Designing a minibinder against the thioesterase FadM

An arginine stands out on an otherwise largely nonpolar patch of strands and loops in FadM, a long-chain acyl-CoA thioesterase from Pseudomonadota. All structures here are computed, and each effect comes from comparing predictions rather than from measurement.

Target sequence: MLSFPISIVPDDIDFMGHVNNARYLGWVQDAVLAHWRKLAPADEVAAKAWVALKHEITYRKPAFLDDDVIAETVLEKIAGARSFYNTVIKRGEDVLAEVKSMWCCIDSTTLRPSRINKDVAEKHFGLSKD

Starting binder sequence: SLAEKFREMAEEIGEAVEWALKEEDPEAEWDIRVEALSDNVFRIILTNRETGEVYAFDAFFADHGGKVTRHFGFIPNPEALLQ

This is the structural model for those sequences.
């Protein structure tokens, strides 16, 4: 699990006085990509790009301008060229949102499907299965 | 044109995603549609022909002095990516 701090700016706040729910998707994508970049070898980061295919978001509580918000991200599994992430958006002990995401990996240069190397999955993410 | 090149790249990405989805279900057939939202932003839509299931995402492309930058997924403020 990796924590990713969230920046909330006044433009994120809607007329209801809380963060616009659509902003949560940007947080999730940033957190997943930060997780990948931190844990994967530099040559893998350079070689691969990720397409977000699906986010299933459950909104529990609103976020406000002065909140200290973090995203906690876990790579749950890899299936070929697809990766599945769980992200929890939190304010202290409060869960603000729970997110399940599916991503597809492509080669940055050729734009063809690319799989995460088994050694990378095991050594860098702690996964033992495709 | 540059927009035409970006559209072709979006189509290739749609095919790559289809390939990845077919790893799970090799008999699935997907329709791929690419919609230009701007010169730099393309929406890629895959629809399963049998079930009607849809995957959609946006691709951003920009040329910065001959280097093409790419961003995929949810793109709420594509103009910020041009900076």
């Amino acid at each position: 699990m990796l924590s990713f701090p969230i920046s909330i700016v006044p433009d994120d706040i809607d007329f209801m006085g809380h963060v616009n729910n659509a902003r949560y998707l940007g947080w999730v994508q940033d957190a997943v990509l930060a997780h990948w970049r931190k844990l994967a070898p530099a040559d893998e980061v350079a070689a691969k790009a990720w397409v977000a295919l699906k986010h299933e978001i459950t909104y529990r509580k609103p976020a406000f301008l002065d909140d200290d918000v973090i995203a906690e991200t876990v790579l749950e599994k890899i299936a070929g060229a697809r990766s599945f992430y769980n992200t929890v958006i939190k304010r202290g002990e409060d869960v603000l949102a729970e997110v399940k995401s599916m991503w597809c990996c492509i080669d940055s240069t050729t734009l063809r499907p690319s799989r995460i190397n088994k050694d990378v999955a095991e050594k860098h993410f702690g996964l033992s299965k495709d | 044109s540059l927009a035409e090149k970006f559209r072709e790249m979006a189509e290739e990405i749609g095919e790559a995603v289809e390939w990845a989805l077919k790893e799970e279900d090799p008999e699935a057939e997907w329709d791929i549609r690419v919609e230009a939202l701007s010169d730099n932003v393309f929406r890629i839509i895959l629809t399963n022909r049998e079930t009607g299931e849809v995957y959609a995402f946006d691709a951003f492309f920009a040329d910065h002095g001959g280097k093409v930058t790419r961003h995929f997924g949810f793109i709420p403020n594509p103009e910020a990516l041009l900076q």

The 83-residue binder lays its first helix along the target's Arg82, Leu111 and Pro113, while its third and fourth strands meet the target strand bearing Val51 and Leu53. Each design substitutes binder residues in the template, the best sequence so far.

1. With Tyr55Phe, Phe57Lys and Arg70Gln, the binder is far less likely to bind, by the model. No reliable placement emerges. In the template, Tyr55 lies against target Leu53, Lys54 and Met102, and Phe57 covers Val51 and Leu53. Putting a charged lysine on that nonpolar surface is a plausible cause, though it is not tested alone.

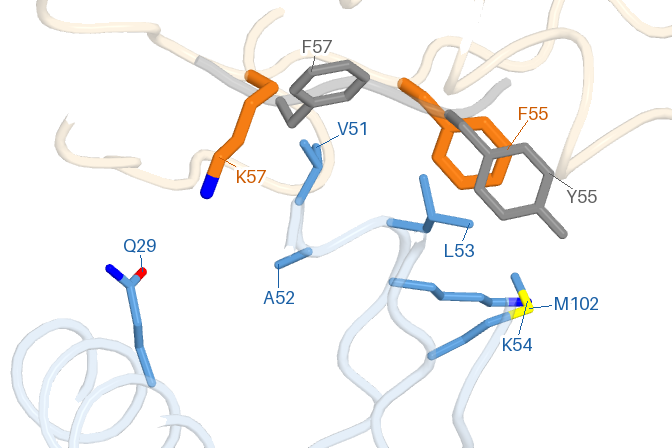
Tyr55Phe and Phe57Lys near target Val51, Leu53, Lys54 and Met102, with old side chains gray, new ones orange and target residues blue. In every panel, a dashed line is a polar contact in that particular model; the description keeps to bonds found in a majority of the models.

2. Arg33Gln, Ala62Gly and Gly73Glu are predicted to stabilize the complex greatly, and this design becomes the template. None of the new side chains holds a lasting target contact. Nearby Phe74, however, gains target Ala52, Leu53 and Lys54 while giving up its backbone hydrogen bond to Gln29, and Phe72 leaves Ile106. The benefit may come indirectly, from reseating the fourth strand.

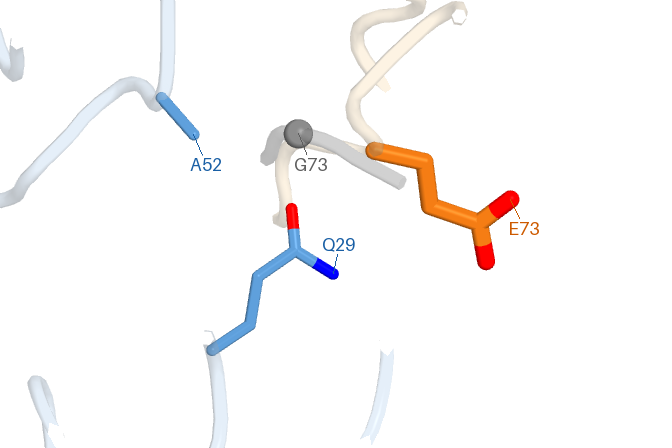
Gly73Glu with target Gln29 and Ala52.

3. Met9Gln, Glu23Lys and Glu24Phe send computed binding sharply down. The model cannot position this variant with confidence. In the template's helix, Met9 rests on target Leu111, Glu23 hydrogen-bonds to the Ala81 backbone, and Glu24 lies against Arg82. Removing acids and adding a lysine near that arginine probably spoils the charge match.

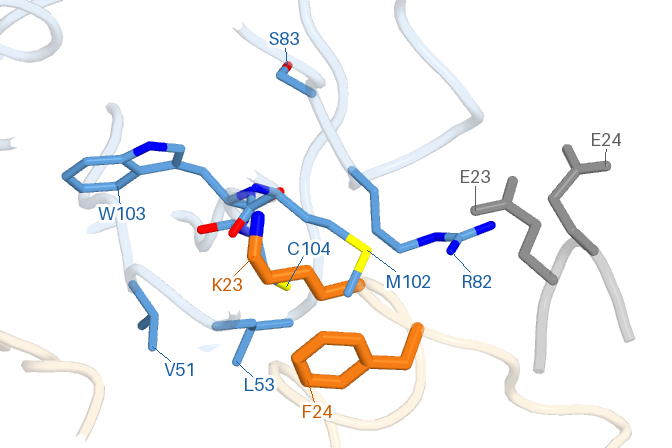
Glu23Lys and Glu24Phe, laid onto the earlier design's pose, with target residues including Arg82, Met102 and Cys104.

4. Ala16Phe, Leu21Tyr and Arg70Ser together are predicted to be severely damaging. Again the binding geometry is uncertain. Ala16 sits against target Ile106, Arg112 and Pro113, where a phenyl ring may not fit, whereas Leu21 only grazes the target. Serine is also too short to be likely to replace Arg70's hydrogen bond to the target's Ser108 backbone.

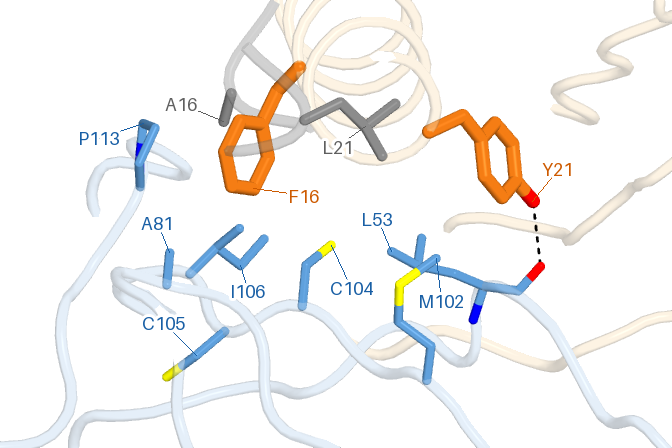
Ala16Phe and Leu21Tyr with target Leu53, Met102, Cys104, Ile106 and Pro113.

5. Gln83Asn leaves computed binding essentially unchanged. Neither amide makes a persistent target contact from the binder's C-terminus, so shortening the side chain should matter little. The template keeps Gln83.

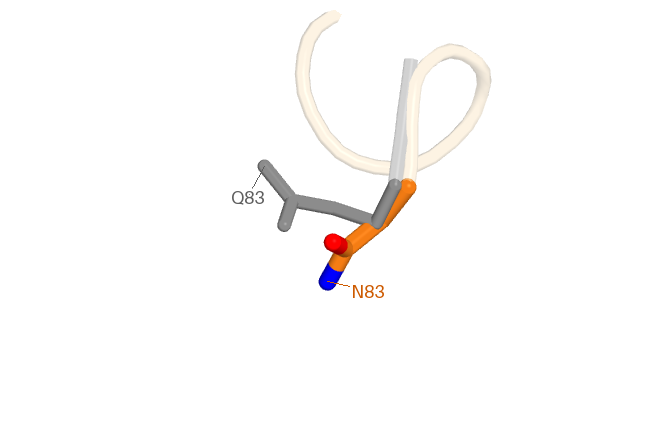
Gln83Asn, with no target residue close enough to be drawn.

6. Ala20Ile, Glu24Trp and Phe74Leu are predicted to destabilize the complex greatly. No dependable pose remains. The template's Phe74 spans target Leu25 and Ala52 through His55, a broad surface that leucine would cover less well. The other substitutions add bulk beside target Arg82, to which Ala20 makes a backbone hydrogen bond, so any of them could contribute.

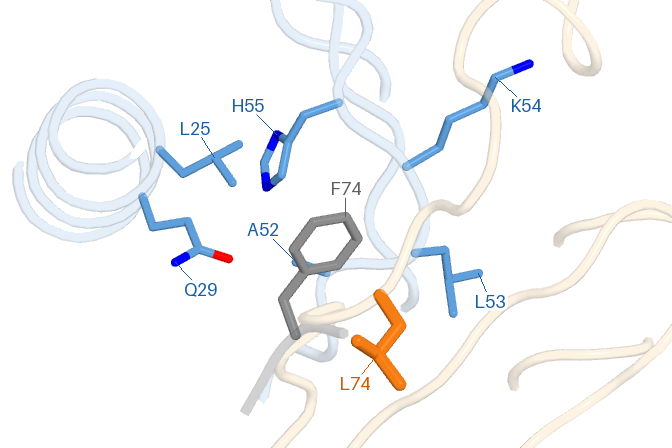
Phe74Leu, laid onto the earlier design's pose, with target Leu25, Gln29 and Ala52 through His55.

7. A binder carrying Glu12Arg, Trp30Phe and Asp63Glu is much less likely to bind, by the model. Residue 12 merely brushes target Thr110 and Leu111 in either form, and the other sites stay off the interface. Elsewhere Leu21 gains target Leu53, but Phe57 loses it, and Tyr55 leaves Lys54 and Met102. The direct contacts do not explain the drop; a shift within the binder might.

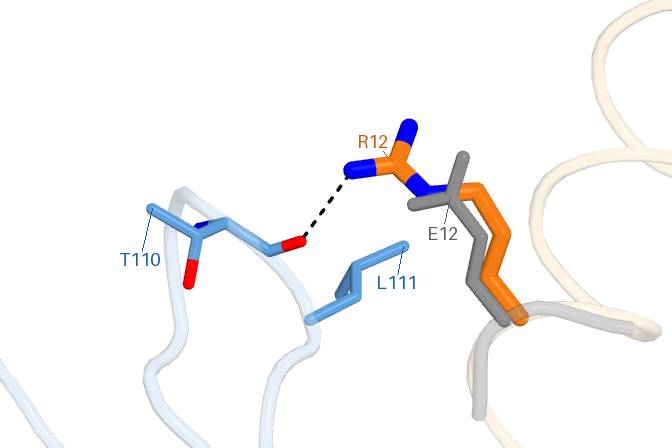
Glu12Arg beside target Thr110 and Leu111.

8. Arg70Met is predicted to be advantageous, and it enters the template. Arginine hydrogen-bonds to the target's Ser108 backbone and leans on Leu111. Methionine gives up that bond but fits against Ala49, Ser108 and Leu111, while Tyr55 loses target Lys54. A long, uncharged side chain apparently suits this mostly nonpolar spot better than a charged one.

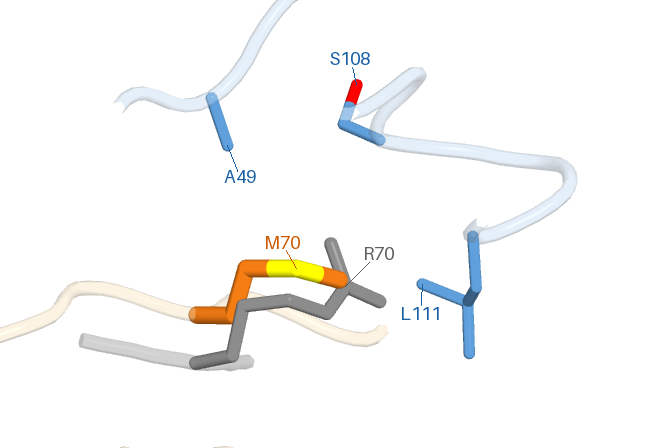
Arg70Met with target Ala49, Ser108 and Leu111.

9. With Val17Ala, computed binding goes down. Valine rests on target Leu53, whereas alanine only skims Cys104. Other helix residues pick up contacts, Ile13 and Ala16 with target Ile106 and Ala20 with Cys104, but these seem not to repay the lost nonpolar bulk. Val17 stays.

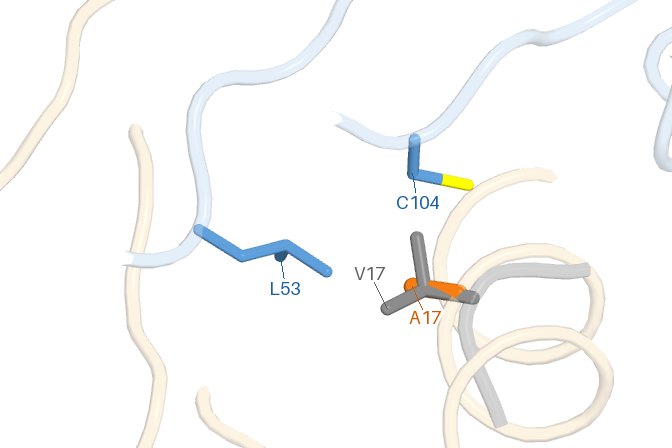
Val17Ala with target Leu53 and Cys104.

10. Trp19Phe, Tyr55Val and Met70Ser are predicted to be highly damaging. Phe19 still meets target Pro113, but Val55 keeps Leu53 without reaching Met102, and Ser70 loses the methionine's contacts. Val17 and Phe57 also come off target Leu53. The shortened strand residues are the likelier culprits, since both leave nonpolar surface uncovered.

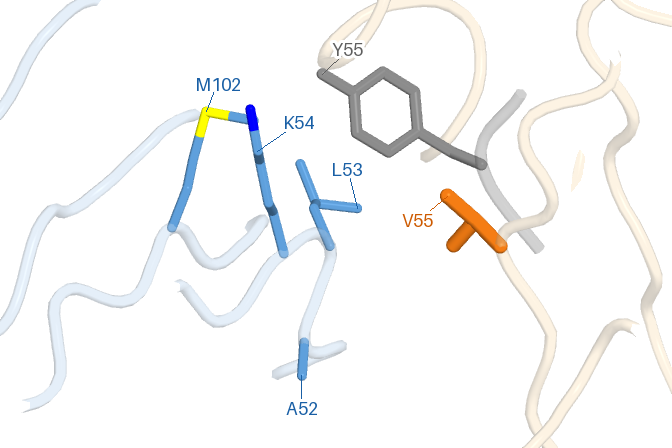
Tyr55Val with target Ala52, Leu53, Lys54 and Met102.

11. Glu12Arg, Trp19Tyr and Thr47Val make the binder more likely to bind, by the model, and all are carried forward. Residues 12 and 19 keep their target partners, Leu111 and Pro113, and residue 47 remains off the interface. Val17 adds target Cys104, but the contacts do not reveal which substitution helps. Glu12Arg also appears in design 7, so it is no guarantee of improvement.

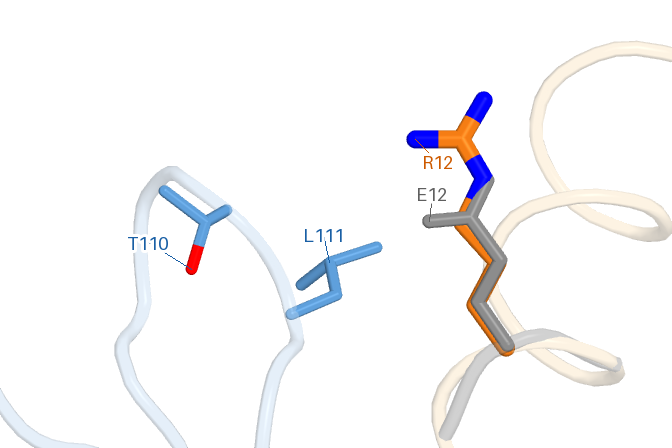
Glu12Arg with target Thr110 and Leu111.

12. Phe72Tyr is predicted to destabilize the complex. Phenylalanine touches target Trp50 and Val51; tyrosine retains only Val51, and neighboring Met70 loses Ala49 and Ser108. The added hydroxyl may be hard to accommodate here, displacing both side chains. Phe72 is retained.

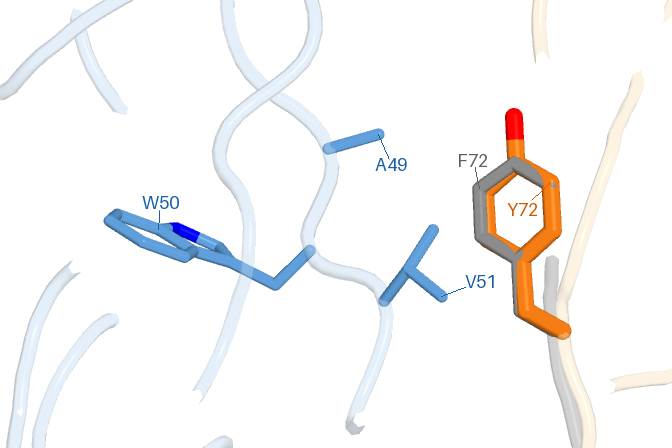
Phe72Tyr with target Ala49, Trp50 and Val51.

13. Ala16Val is predicted to be tolerated, with no clear gain or loss. Valine keeps target Arg112 and Pro113 and adds Ile106. Ala20 settles against target Arg82, but Ile13 leaves Leu111, so the changes may cancel. The position seems to have room for a small branched side chain, although the template keeps alanine.

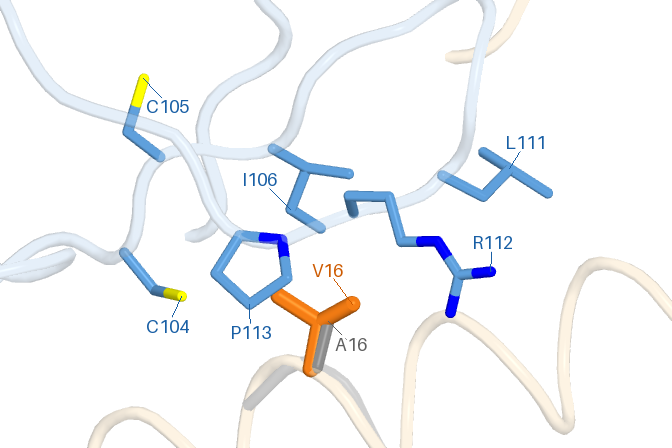
Ala16Val with target Ile106, Leu111, Arg112 and Pro113.

14. Combining Arg12Glu, Val17Glu and Glu24Tyr drives computed binding far down. The model finds no convincing arrangement of the chains. Glu17 would bring a charge to where valine meets target Leu53 and Cys104, and tyrosine cannot reproduce Glu24's salt bridge with target Arg82. Either could suffice, whereas glutamate at 12 is already accommodated in earlier templates.

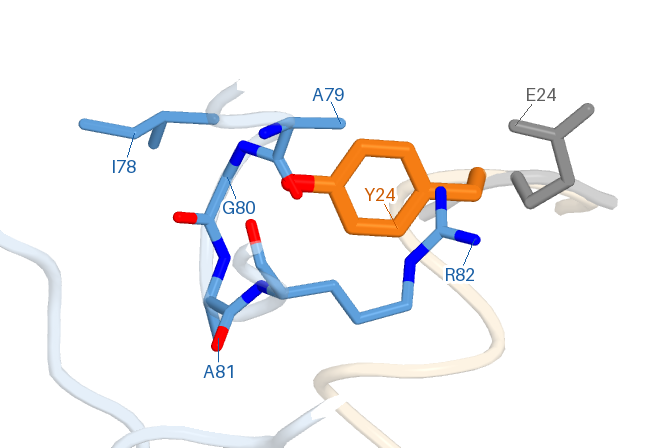
Glu24Tyr, laid onto the earlier design's pose, with target Gly80, Ala81 and Arg82.

15. Arg12Phe, Ala20Val and Glu24Asp leave the binder less likely to bind, by the model. Phe12 stays on target Leu111, and Asp24 preserves the salt bridge to Arg82, though not glutamate's packing. Val20 presses on target Arg82, Cys104 and Pro113 but lacks alanine's backbone hydrogen bond. Its bulk may nudge the helix aside, as Val17 loses target Cys104, Glu23 loses Gly80 and Phe57 loses Leu53.

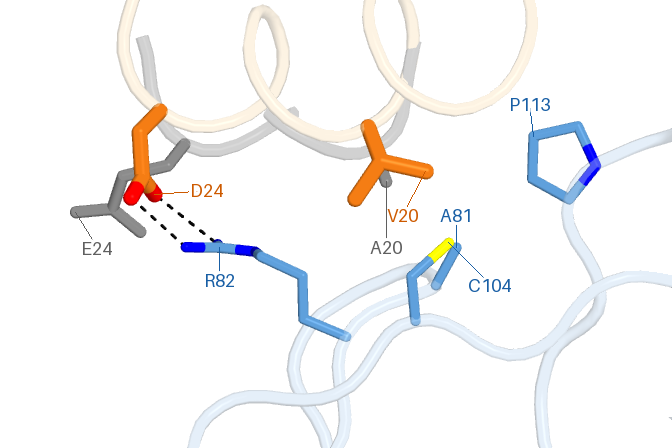
Ala20Val and Glu24Asp with target Ala81, Arg82, Cys104 and Pro113.

16. Tyr55Arg, Phe57Leu and Met70Ala are predicted to destabilize the complex severely. Arg55 trades packing on target Leu53 and Met102 for a hydrogen bond to the Leu53 backbone. Leu57 reaches only target Val51, and Ala70 makes no lasting contact. The helix also loses its hydrogen bond and salt bridge to target Arg82. The new polar contact appears to be poor compensation for so much lost packing.

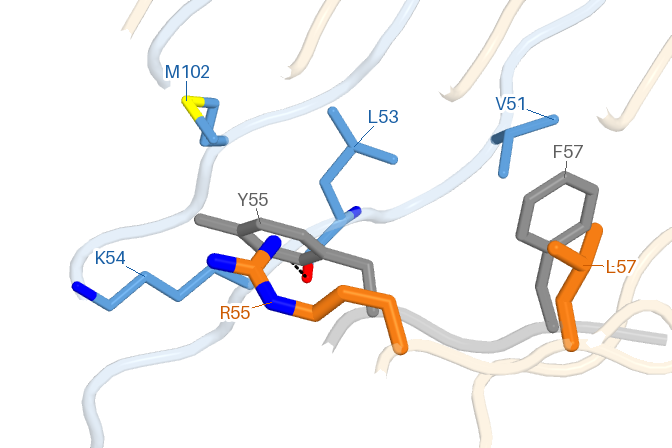
Tyr55Arg and Phe57Leu with target Val51, Leu53, Lys54 and Met102.

The best binder overall is design 11, which carries Glu12Arg, Trp19Tyr, Arg33Gln, Thr47Val, Ala62Gly, Arg70Met and Gly73Glu. Its interface is confidently modelled, and it is predicted to be far more likely to bind than the starting sequence.

Final binder sequence: SLAEKFREMAERIGEAVEYALKEEDPEAEWDIQVEALSDNVFRIILVNRETGEVYAFDAFFGDHGGKVTMHFEFIPNPEALLQ

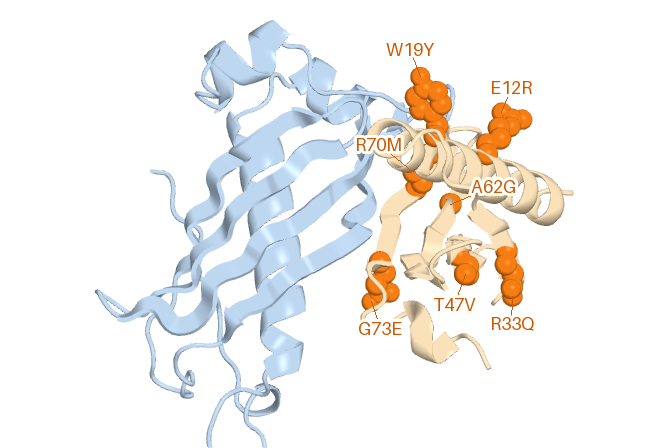
The final complex, with the target pale blue, the binder pale orange and side chains that differ from the start as orange spheres.

The predictions favor broad nonpolar coverage of this target. Single substitutions give the clearest guidance: methionine at binder position 70 against target Ala49, Ser108 and Leu111, phenylalanine rather than tyrosine at 72 against Trp50 and Val51, and valine rather than alanine at 17 against Leu53 and Cys104. Position 16, facing target Arg112 and Pro113, accepts alanine or valine.

Combined substitutions suggest, less firmly, keeping aromatic rings at binder positions 55, 57 and 74 around target Leu53, and a small Ala20 with acidic Glu23 and Glu24 around target Ala81 and Arg82. The favored design also holds Met9, Arg12 and Ile13 on target Leu111, and Tyr19 on Pro113. The predictions disfavor designs that put charges at 17, 55 or 57, add bulk at 20, shorten 70, or place a ring at 16 or 24.